The starting design was a 91-residue helical minibinder set against a YCII-related domain-containing protein from Clostridium. Its first helix lay across a largely hydrophobic patch of the target, while helices 2 and 4 reached acidic residues around that patch. All structures and binding outcomes described here were computed, and none was measured.

Target sequence: MKYFIIEGKLNSSVEIDESIMNEHIAHSQKAIEKGVTLISGLKEDMSGGILIMKANSFEDVEAYLNSDPLKIAGSQEYRIMEFTPHYTHPQTNEWFDR

Starting binder sequence: PGSEEDRILVRNIKVVASLYIDKGPKELMEELKKLAKKYKNAKPEDAIKVLREIISVLDALISKAKDEDLKKKLKKIKKMAEKLLEKRINQ

Backbone model:
């Protein structure tokens, strides 16, 4: 199992359609419901999303992100950082398999 | 209303109004989105007026919203709108 911090970067030159935004929200919610996303949120400067995911490979994360309606529309790009969790809050230990 | 800062203001309004639609007064959230579109398309001579309208609706939303995270985002958007307004007044 591999763990990732993912930073979304919104493109200010691309208008965001309301239906695309709603589809993106649903896409993100499905990942939380499946348990592959621990947390998803909006950066405080509103420049894009930030999320923590687990997957078997980097390629699985890329496939998930490439299916995101915001990514498909060109409205958001992603930076993927793999990391190793060393210290985890007790309430999240089950998600981290600890 | 063609600078990168102007586009970021419009984007931030659309994103926050969409993500937080169930956390604030829906009619004011929709009005804020409508004003962002108006600002994007506004002629330079109308930009100050539309920015003042945006700030007025933001003040109403900040006053009425109960969700603290929404309030924080709206206050940041207001600060951005005020900075743009000040720049246009001083031109």
């Amino acid at each position: 199992m591999k763990y990732f911090i993912i930073e979304g970067k919104l493109n200010s030159s691309v208008e965001i359609d309301e239906s695309i935004m709603n589809e993106h929200i649903a896409h993100s919610q499905k990942a939380i419901e499946k348990g592959v996303t621990l947390i998803s949120g909006l950066k405080e400067d509103m420049s894009g999303g930030i999320l923590i995911m687990k997957a078997n490979s980097f390629e699985d994360v890329e496939a998930y992100l490439n299916s995101d309606p915001l990514k498909i529309a060109g409205s958001q790009e992603y930076r993927i950082m793999e990391f190793t969790p060393h210290y985890t809050h007790p309430q999240t230990n089950e998600w981290f398999d600890r | 209303p063609g600078s990168e800062e102007d586009r970021i203001l419009v984007r931030n309004i659309k994103v926050v109004a969409s993500l937080y639609i169930d956390k604030g007064p829906k009619e004011l959230m929709e009005e804020l989105k409508k004003l962002a579109k108006k600002y994007k398309n506004a002629k330079p001579e109308d930009a100050i007026k539309v920015l003042r309208e945006i700030i007025s609706v933001l003040d109403a939303l900040i006053s009425k919203a109960k969700d603290e995270d929404l309030k924080k985002k709206l206050k940041k958007i207001k600060k951005m709108a005020e900075k743009l307004l000040e720049k246009r007044i001083n031109q």

On binder helix 1, R11 rested against target L10, N12 and V16 against target M46, and V15 against target L42, while L19 reached target M21, I25 and L42. Binder K14, on the same helix, and K40, on helix 2, formed salt bridges with target E15. Binder K33 paired with target E18, which also lay close to the like-charged binder E30. From helix 4, K73, K76 and I77 covered the target stretch holding L42, E44 and M46.

The first step was K73->A in binder helix 4, where the lysine had lain against target L42 and M46 and formed a salt bridge with E44. The prediction was a worse binder. Alanine only grazed target M46, and new contacts elsewhere, from binder R11 to the M46 backbone and from binder S18 to target M21, did not compensate. A methyl group was probably too small to cover this hydrophobic surface. The starting design stayed in place.

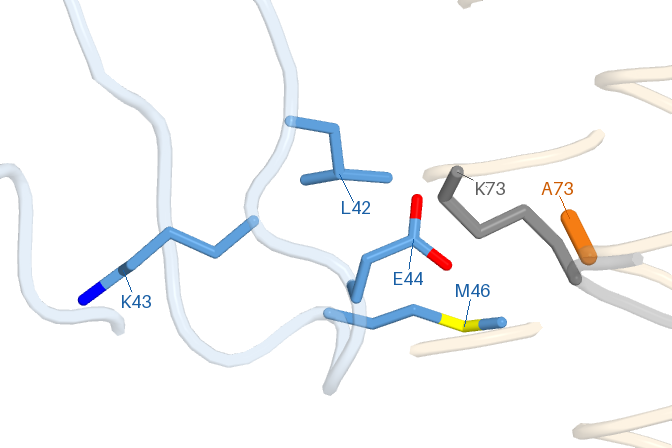
K73->A beside target L42, K43, E44 and M46, with the old side chain in gray, the new one in orange and target residues in blue. Dashes in these pictures mark polar contacts in a single prediction; the description keeps to bonds found in a majority of the models.

Next came K72->R, at a neighboring helix 4 position that had no consistent contact with the target. Against the starting design, the advantage in predicted binding went to the variant. The arginine formed a salt bridge with target E44, plausibly because its longer reach and broad guanidinium group caught a carboxylate that lysine had missed. R72 was carried forward.

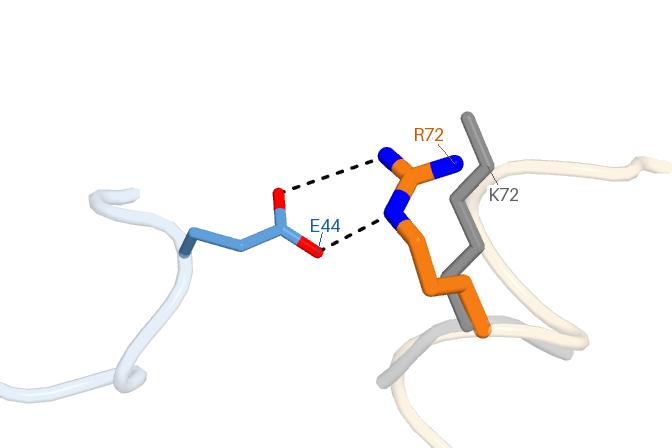
K72->R with target E44.

N12->I replaced a helix 1 asparagine that rested on target M46. Relative to the best design so far, modelled binding deteriorated sharply, and the mutation was dropped. Isoleucine still lay against M46. Binder R11 gained contacts with target N11 and S12, while binder K14 lost a hydrogen bond to the backbone of target I16. The branched side chain may have shifted the helix, though the contacts did not explain so large a loss.

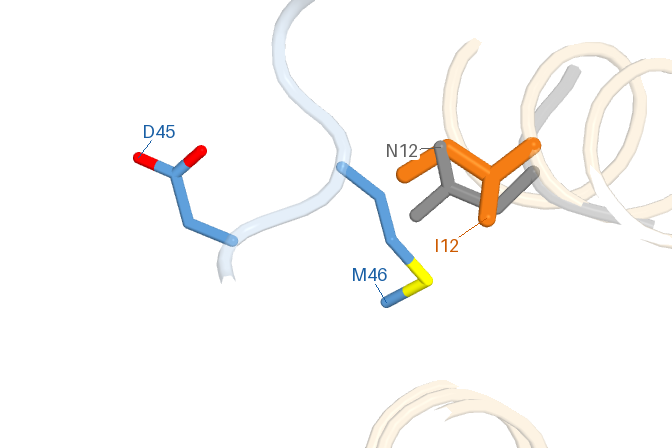
N12->I with target D45 and M46.

S56->G removed a serine side chain in binder helix 3 that made no lasting contact with the target. This left predicted affinity about where it was. Glycine made no regular contact either, so the position probably had little bearing on the interface. The design kept S56.

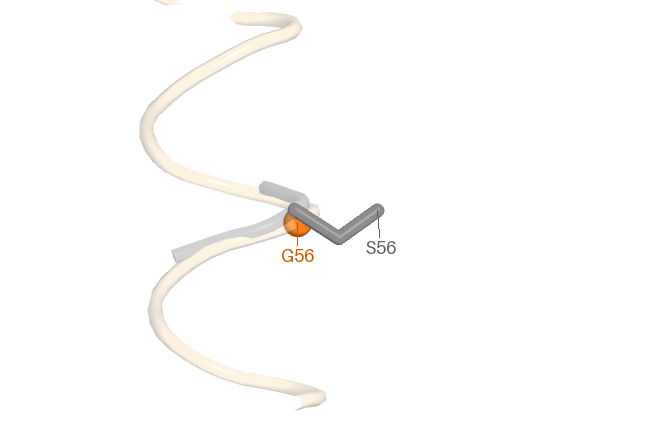
S56->G, with no target residue near enough to be drawn.

V15->K put a long, charged side chain on helix 1, where valine had sat against target L42. The variant's computed affinity was far lower than that of the best design so far. Lysine touched target L10 and M21 as well as L42, and binder R7 came against target S12. The added contacts probably came at the cost of pulling a charge out of water and into nonpolar surroundings. V15 was retained.

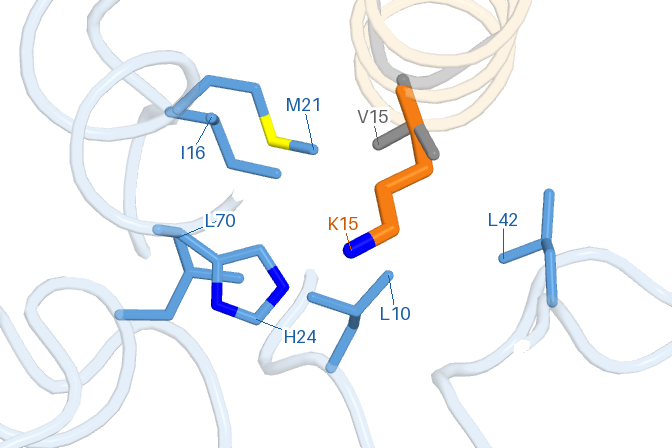
V15->K among target L10, I16, M21, H24, L42 and L70.

The following step combined K73->D and I77->L in helix 4. The lysine had lain along target L42, E44 and M46, pairing its charge with E44, and the isoleucine had touched M46. Together they gave a worse predicted binder, and neither was kept. D73 and L77 each contacted only target M46. Among other shifts, binder S18 met target M21, and binder K14 lost its hydrogen bond to target I16. A short acid that left L42 uncovered and sat near E44 was a plausible cause, but the two effects could not be separated.

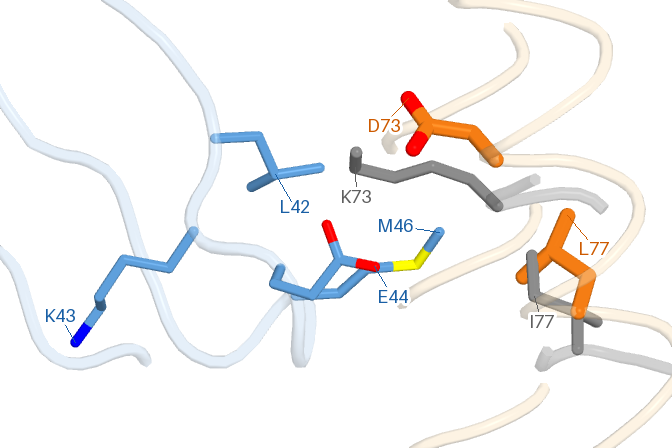
K73->D and I77->L with target L42, K43, E44 and M46.

R72->H and I77->M also came together, replacing the arginine paired with target E44 and the isoleucine resting on target M46. In modelled binding, the advantage stayed with the best design so far. Methionine preserved the M46 contact, but histidine scarcely reached E44, and binder K76 lost its hydrogen bond to the E44 backbone. A looser hold on this target loop may have been responsible, although a cost from M77 could not be excluded.

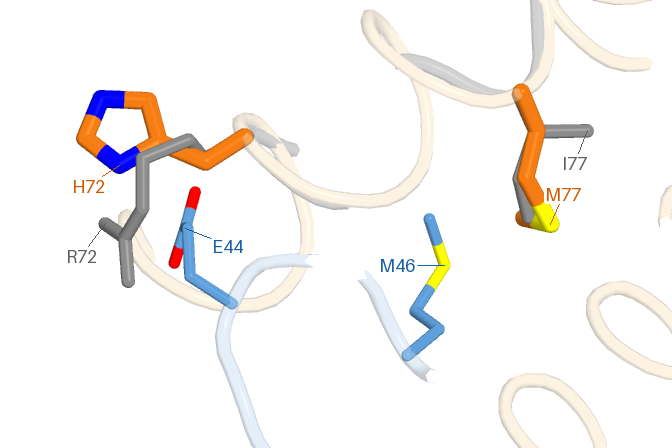
R72->H and I77->M with target E44 and M46.

In helix 2, K37->Q was paired with K40->H. Binder K37 had no regular partner on the target, whereas K40 lay against target E15 in a salt bridge. Predicted binding improved over the best design so far. Both new residues hydrogen-bonded to E15, with H40 also resting against it, and binder R7 gained contact with target S12. Shorter, neutral donors may have suited this glutamate better than flexible lysines, though neither mutation was tested alone. Both were carried forward with R72.

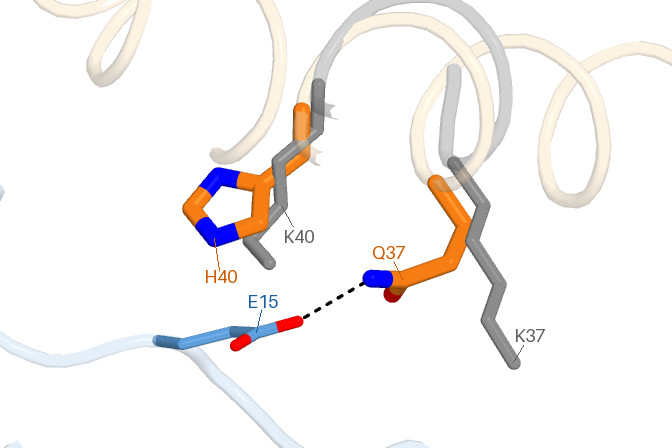
K37->Q and K40->H with target E15.

V15->M exchanged the helix 1 valine on target L42 for a longer side chain that was still nonpolar. The mutation weakened expected affinity and was set aside. Like lysine before it, methionine reached target L10, M21 and L42. A loss without any added charge suggested that the site preferred a compact residue, and that touching more of the target did not amount to fitting it better.

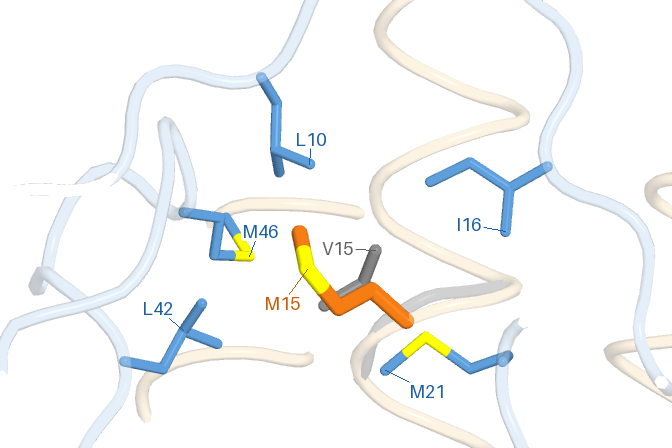
V15->M among target L10, I16, M21, L42 and M46.

V15->K was then tried again, now alongside Q37 and H40, with the valine still seated on target L42. The variant's affinity was predicted to be much lower than that of the best design so far, and valine stayed. Lysine again lay among target L10, M21 and L42. Its heavier penalty compared with methionine was consistent with a cost for buried charge on top of a cost for length.

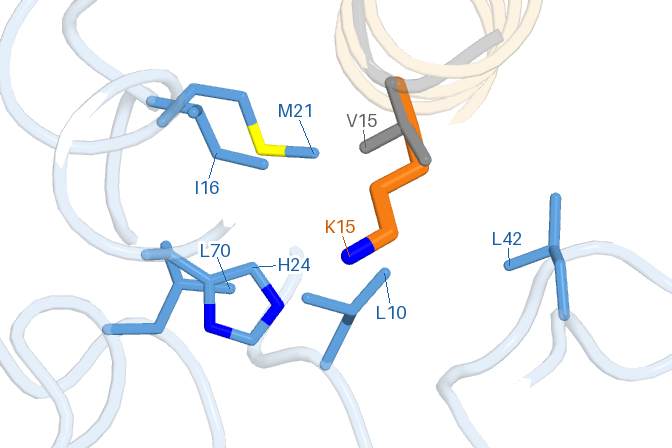
V15->K with target L10, I16, M21, H24, L42 and L70.

R11->E reversed the charge of a helix 1 residue that leaned on target L10. In computed binding, the comparison was roughly a tie. Glutamate kept the L10 contact, lay against target S12 and hydrogen-bonded to its backbone, while binder R7 lost its own bond to that backbone. The gain and the loss may have cancelled. R11 remained in the design.

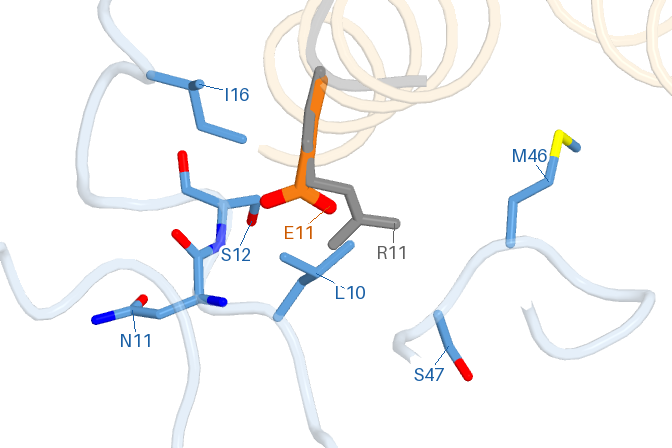
R11->E with target L10, N11, S12, I16, M46 and S47.

R7->Y changed the arginine near the start of helix 1 that touched target S12 and donated a hydrogen bond to its backbone. Modelled binding deteriorated relative to the best design so far, so R7 was kept. Tyrosine only brushed S12, although binder I8 came into contact with it. The rigid ring probably could not follow the target loop as arginine had.

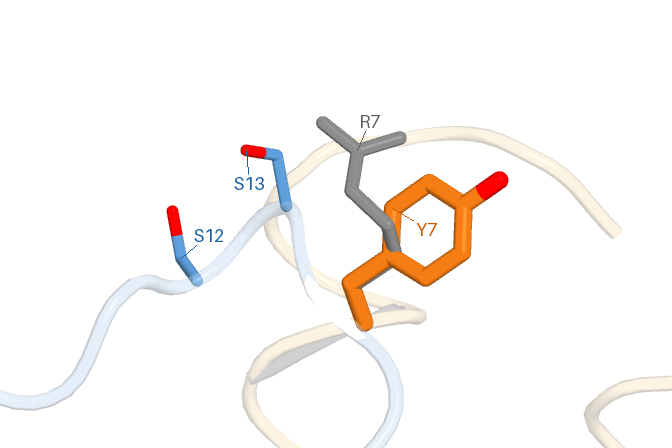
R7->Y with target S12 and S13.

V16->P replaced a valine within helix 1 that sat against target M46. It greatly weakened predicted affinity and was discarded. The variant could not be placed reliably on the target, so no new contacts could be read. Proline lacks the backbone NH needed for helical hydrogen bonding, and it likely distorted the helix that supplied much of the interface.

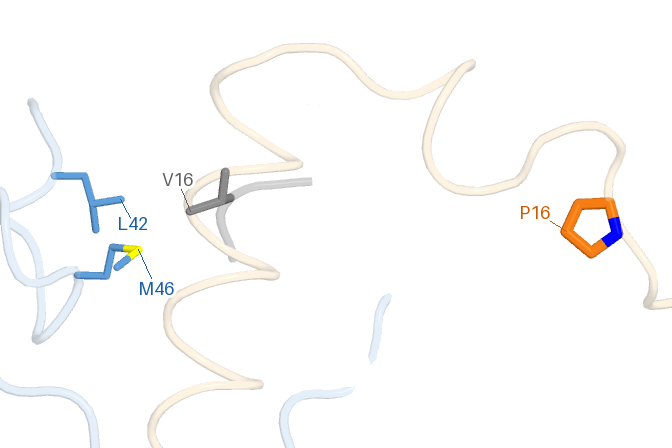
V16->P laid onto the earlier design's pose, with target L42 and M46.

Q37->M in helix 2 and R72->N in helix 4 were made in one step. The glutamine had hydrogen-bonded to target E15, and the arginine had lain against target E44 in a salt bridge. The variant's expected affinity was lower than that of the best design so far. Methionine hardly met E15, asparagine had no stable target contact, and binder H40 lost its hydrogen bond to E15. Weaker pairing with either glutamate could have contributed, and neither mutation was kept.

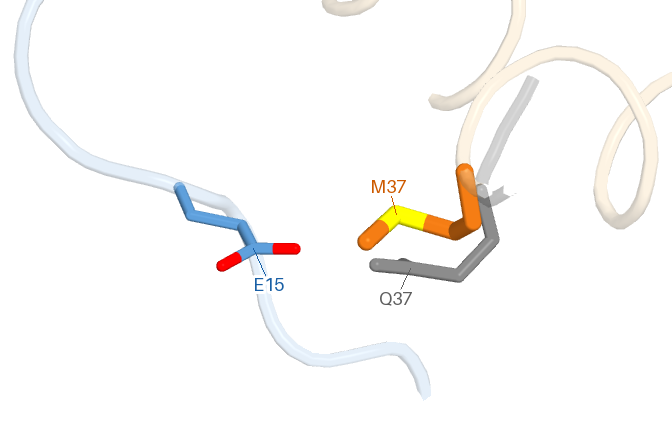
Q37->M with target E15.

L19->N put a small amide in place of the helix 1 leucine that nestled against target M21, I25 and L42. The result was predicted to be a worse binder. Asparagine made only glancing contact with M21 and I25 and no longer reached L42, presumably being too short and too polar for this hydrophobic patch. L19 stayed.

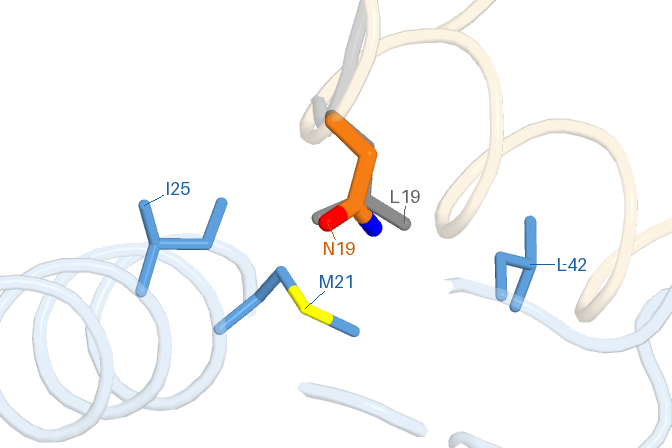
L19->N with target M21, I25 and L42.

N12->H returned to the helix 1 asparagine lying on target M46. In predicted binding, the best design so far held a wide advantage and was retained. Histidine still touched M46, and binder R11 gained a hydrogen bond to the backbone of target L10, so the contacts did not account for the loss. Taken with the isoleucine result, this suggested that the site depended on the small size or particular shape of asparagine.

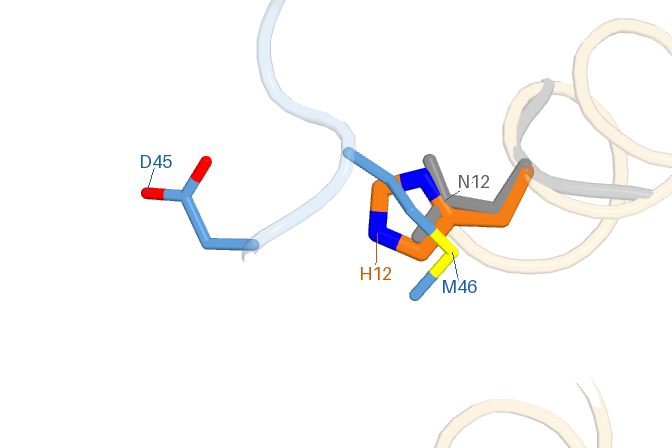
N12->H with target D45 and M46.

K73->F placed an aromatic ring on helix 4, where lysine had covered target L42 and M46 and paired with E44. Computed binding improved relative to the best design so far. Phenylalanine gave up the salt bridge but lay against L42, E44 and M46, while binder R72 kept its charge pairing with E44 despite less close contact. Alongside the alanine and aspartate variants, this suggested that nonpolar coverage mattered more here than positive charge. F73 was carried forward.

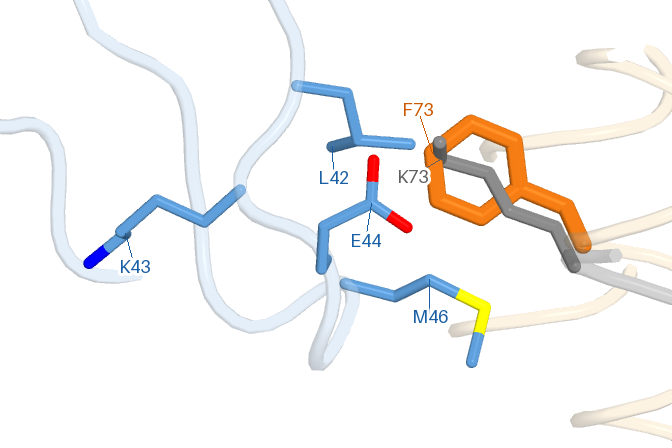
K73->F with target L42, K43, E44 and M46.

K14->H altered the helix 1 lysine that formed a salt bridge with target E15 and a hydrogen bond to the backbone of target I16. The mutation weakened modelled affinity and was not adopted. Histidine lost both interactions and merely skimmed I16, while close contact with target S12 passed from binder R7 to I8. The shorter, mostly neutral side chain probably lacked the reach and charge to hold this loop.

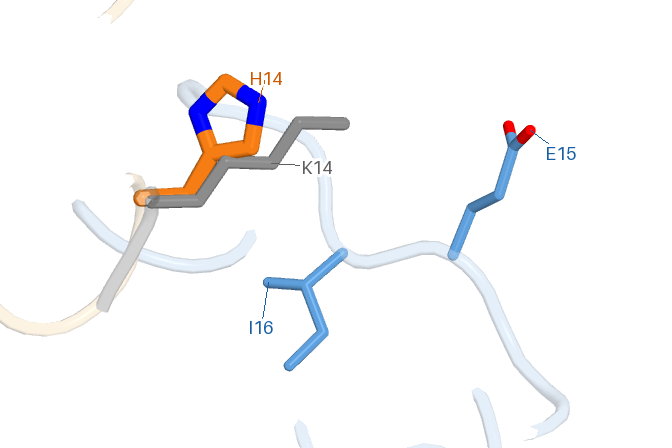
K14->H with target E15 and I16.

The best design overall carried K37->Q, K40->H, K72->R and K73->F. It was predicted to bind far better than the starting design, and its interface was modelled with confidence.

Final binder sequence: PGSEEDRILVRNIKVVASLYIDKGPKELMEELKKLAQKYHNAKPEDAIKVLREIISVLDALISKAKDEDLKRFLKKIKKMAEKLLEKRINQ

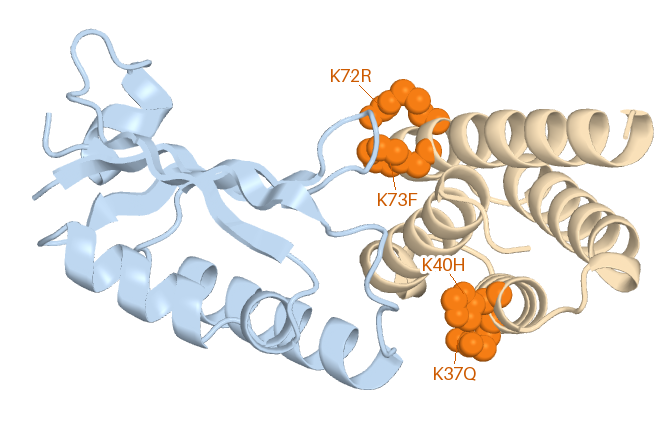
The whole final complex, with the target in pale blue, the binder in pale orange and the side chains that differ from the start as orange spheres.

For this target, the predictions favored a closely fitted cover over its L42, M46, M21 and I25. On the binder, that meant a compact valine at 15, a larger aliphatic residue at 19, asparagine at 12 and an aromatic ring at 73. Binder V16 and I77 completed the packing on target M46, although V16 was only tested against proline and I77 was never changed alone.

Around that center, the predictions favored polar side chains able to reach the target's loops: binder R7 for target S12, binder K14 for target E15 and the I16 backbone, the binder pair Q37 and H40 for target E15, and binder R72, alongside K76, for target E44. Binder positions 11 and 56 each tolerated the one substitution tried. The changes to avoid, by predicted binding, were longer or charged residues at 15, isoleucine or histidine at 12, proline at 16, short side chains at 19 or 73, and replacements for the long basic residues at 7, 14 and 72 that gave up their polar contacts.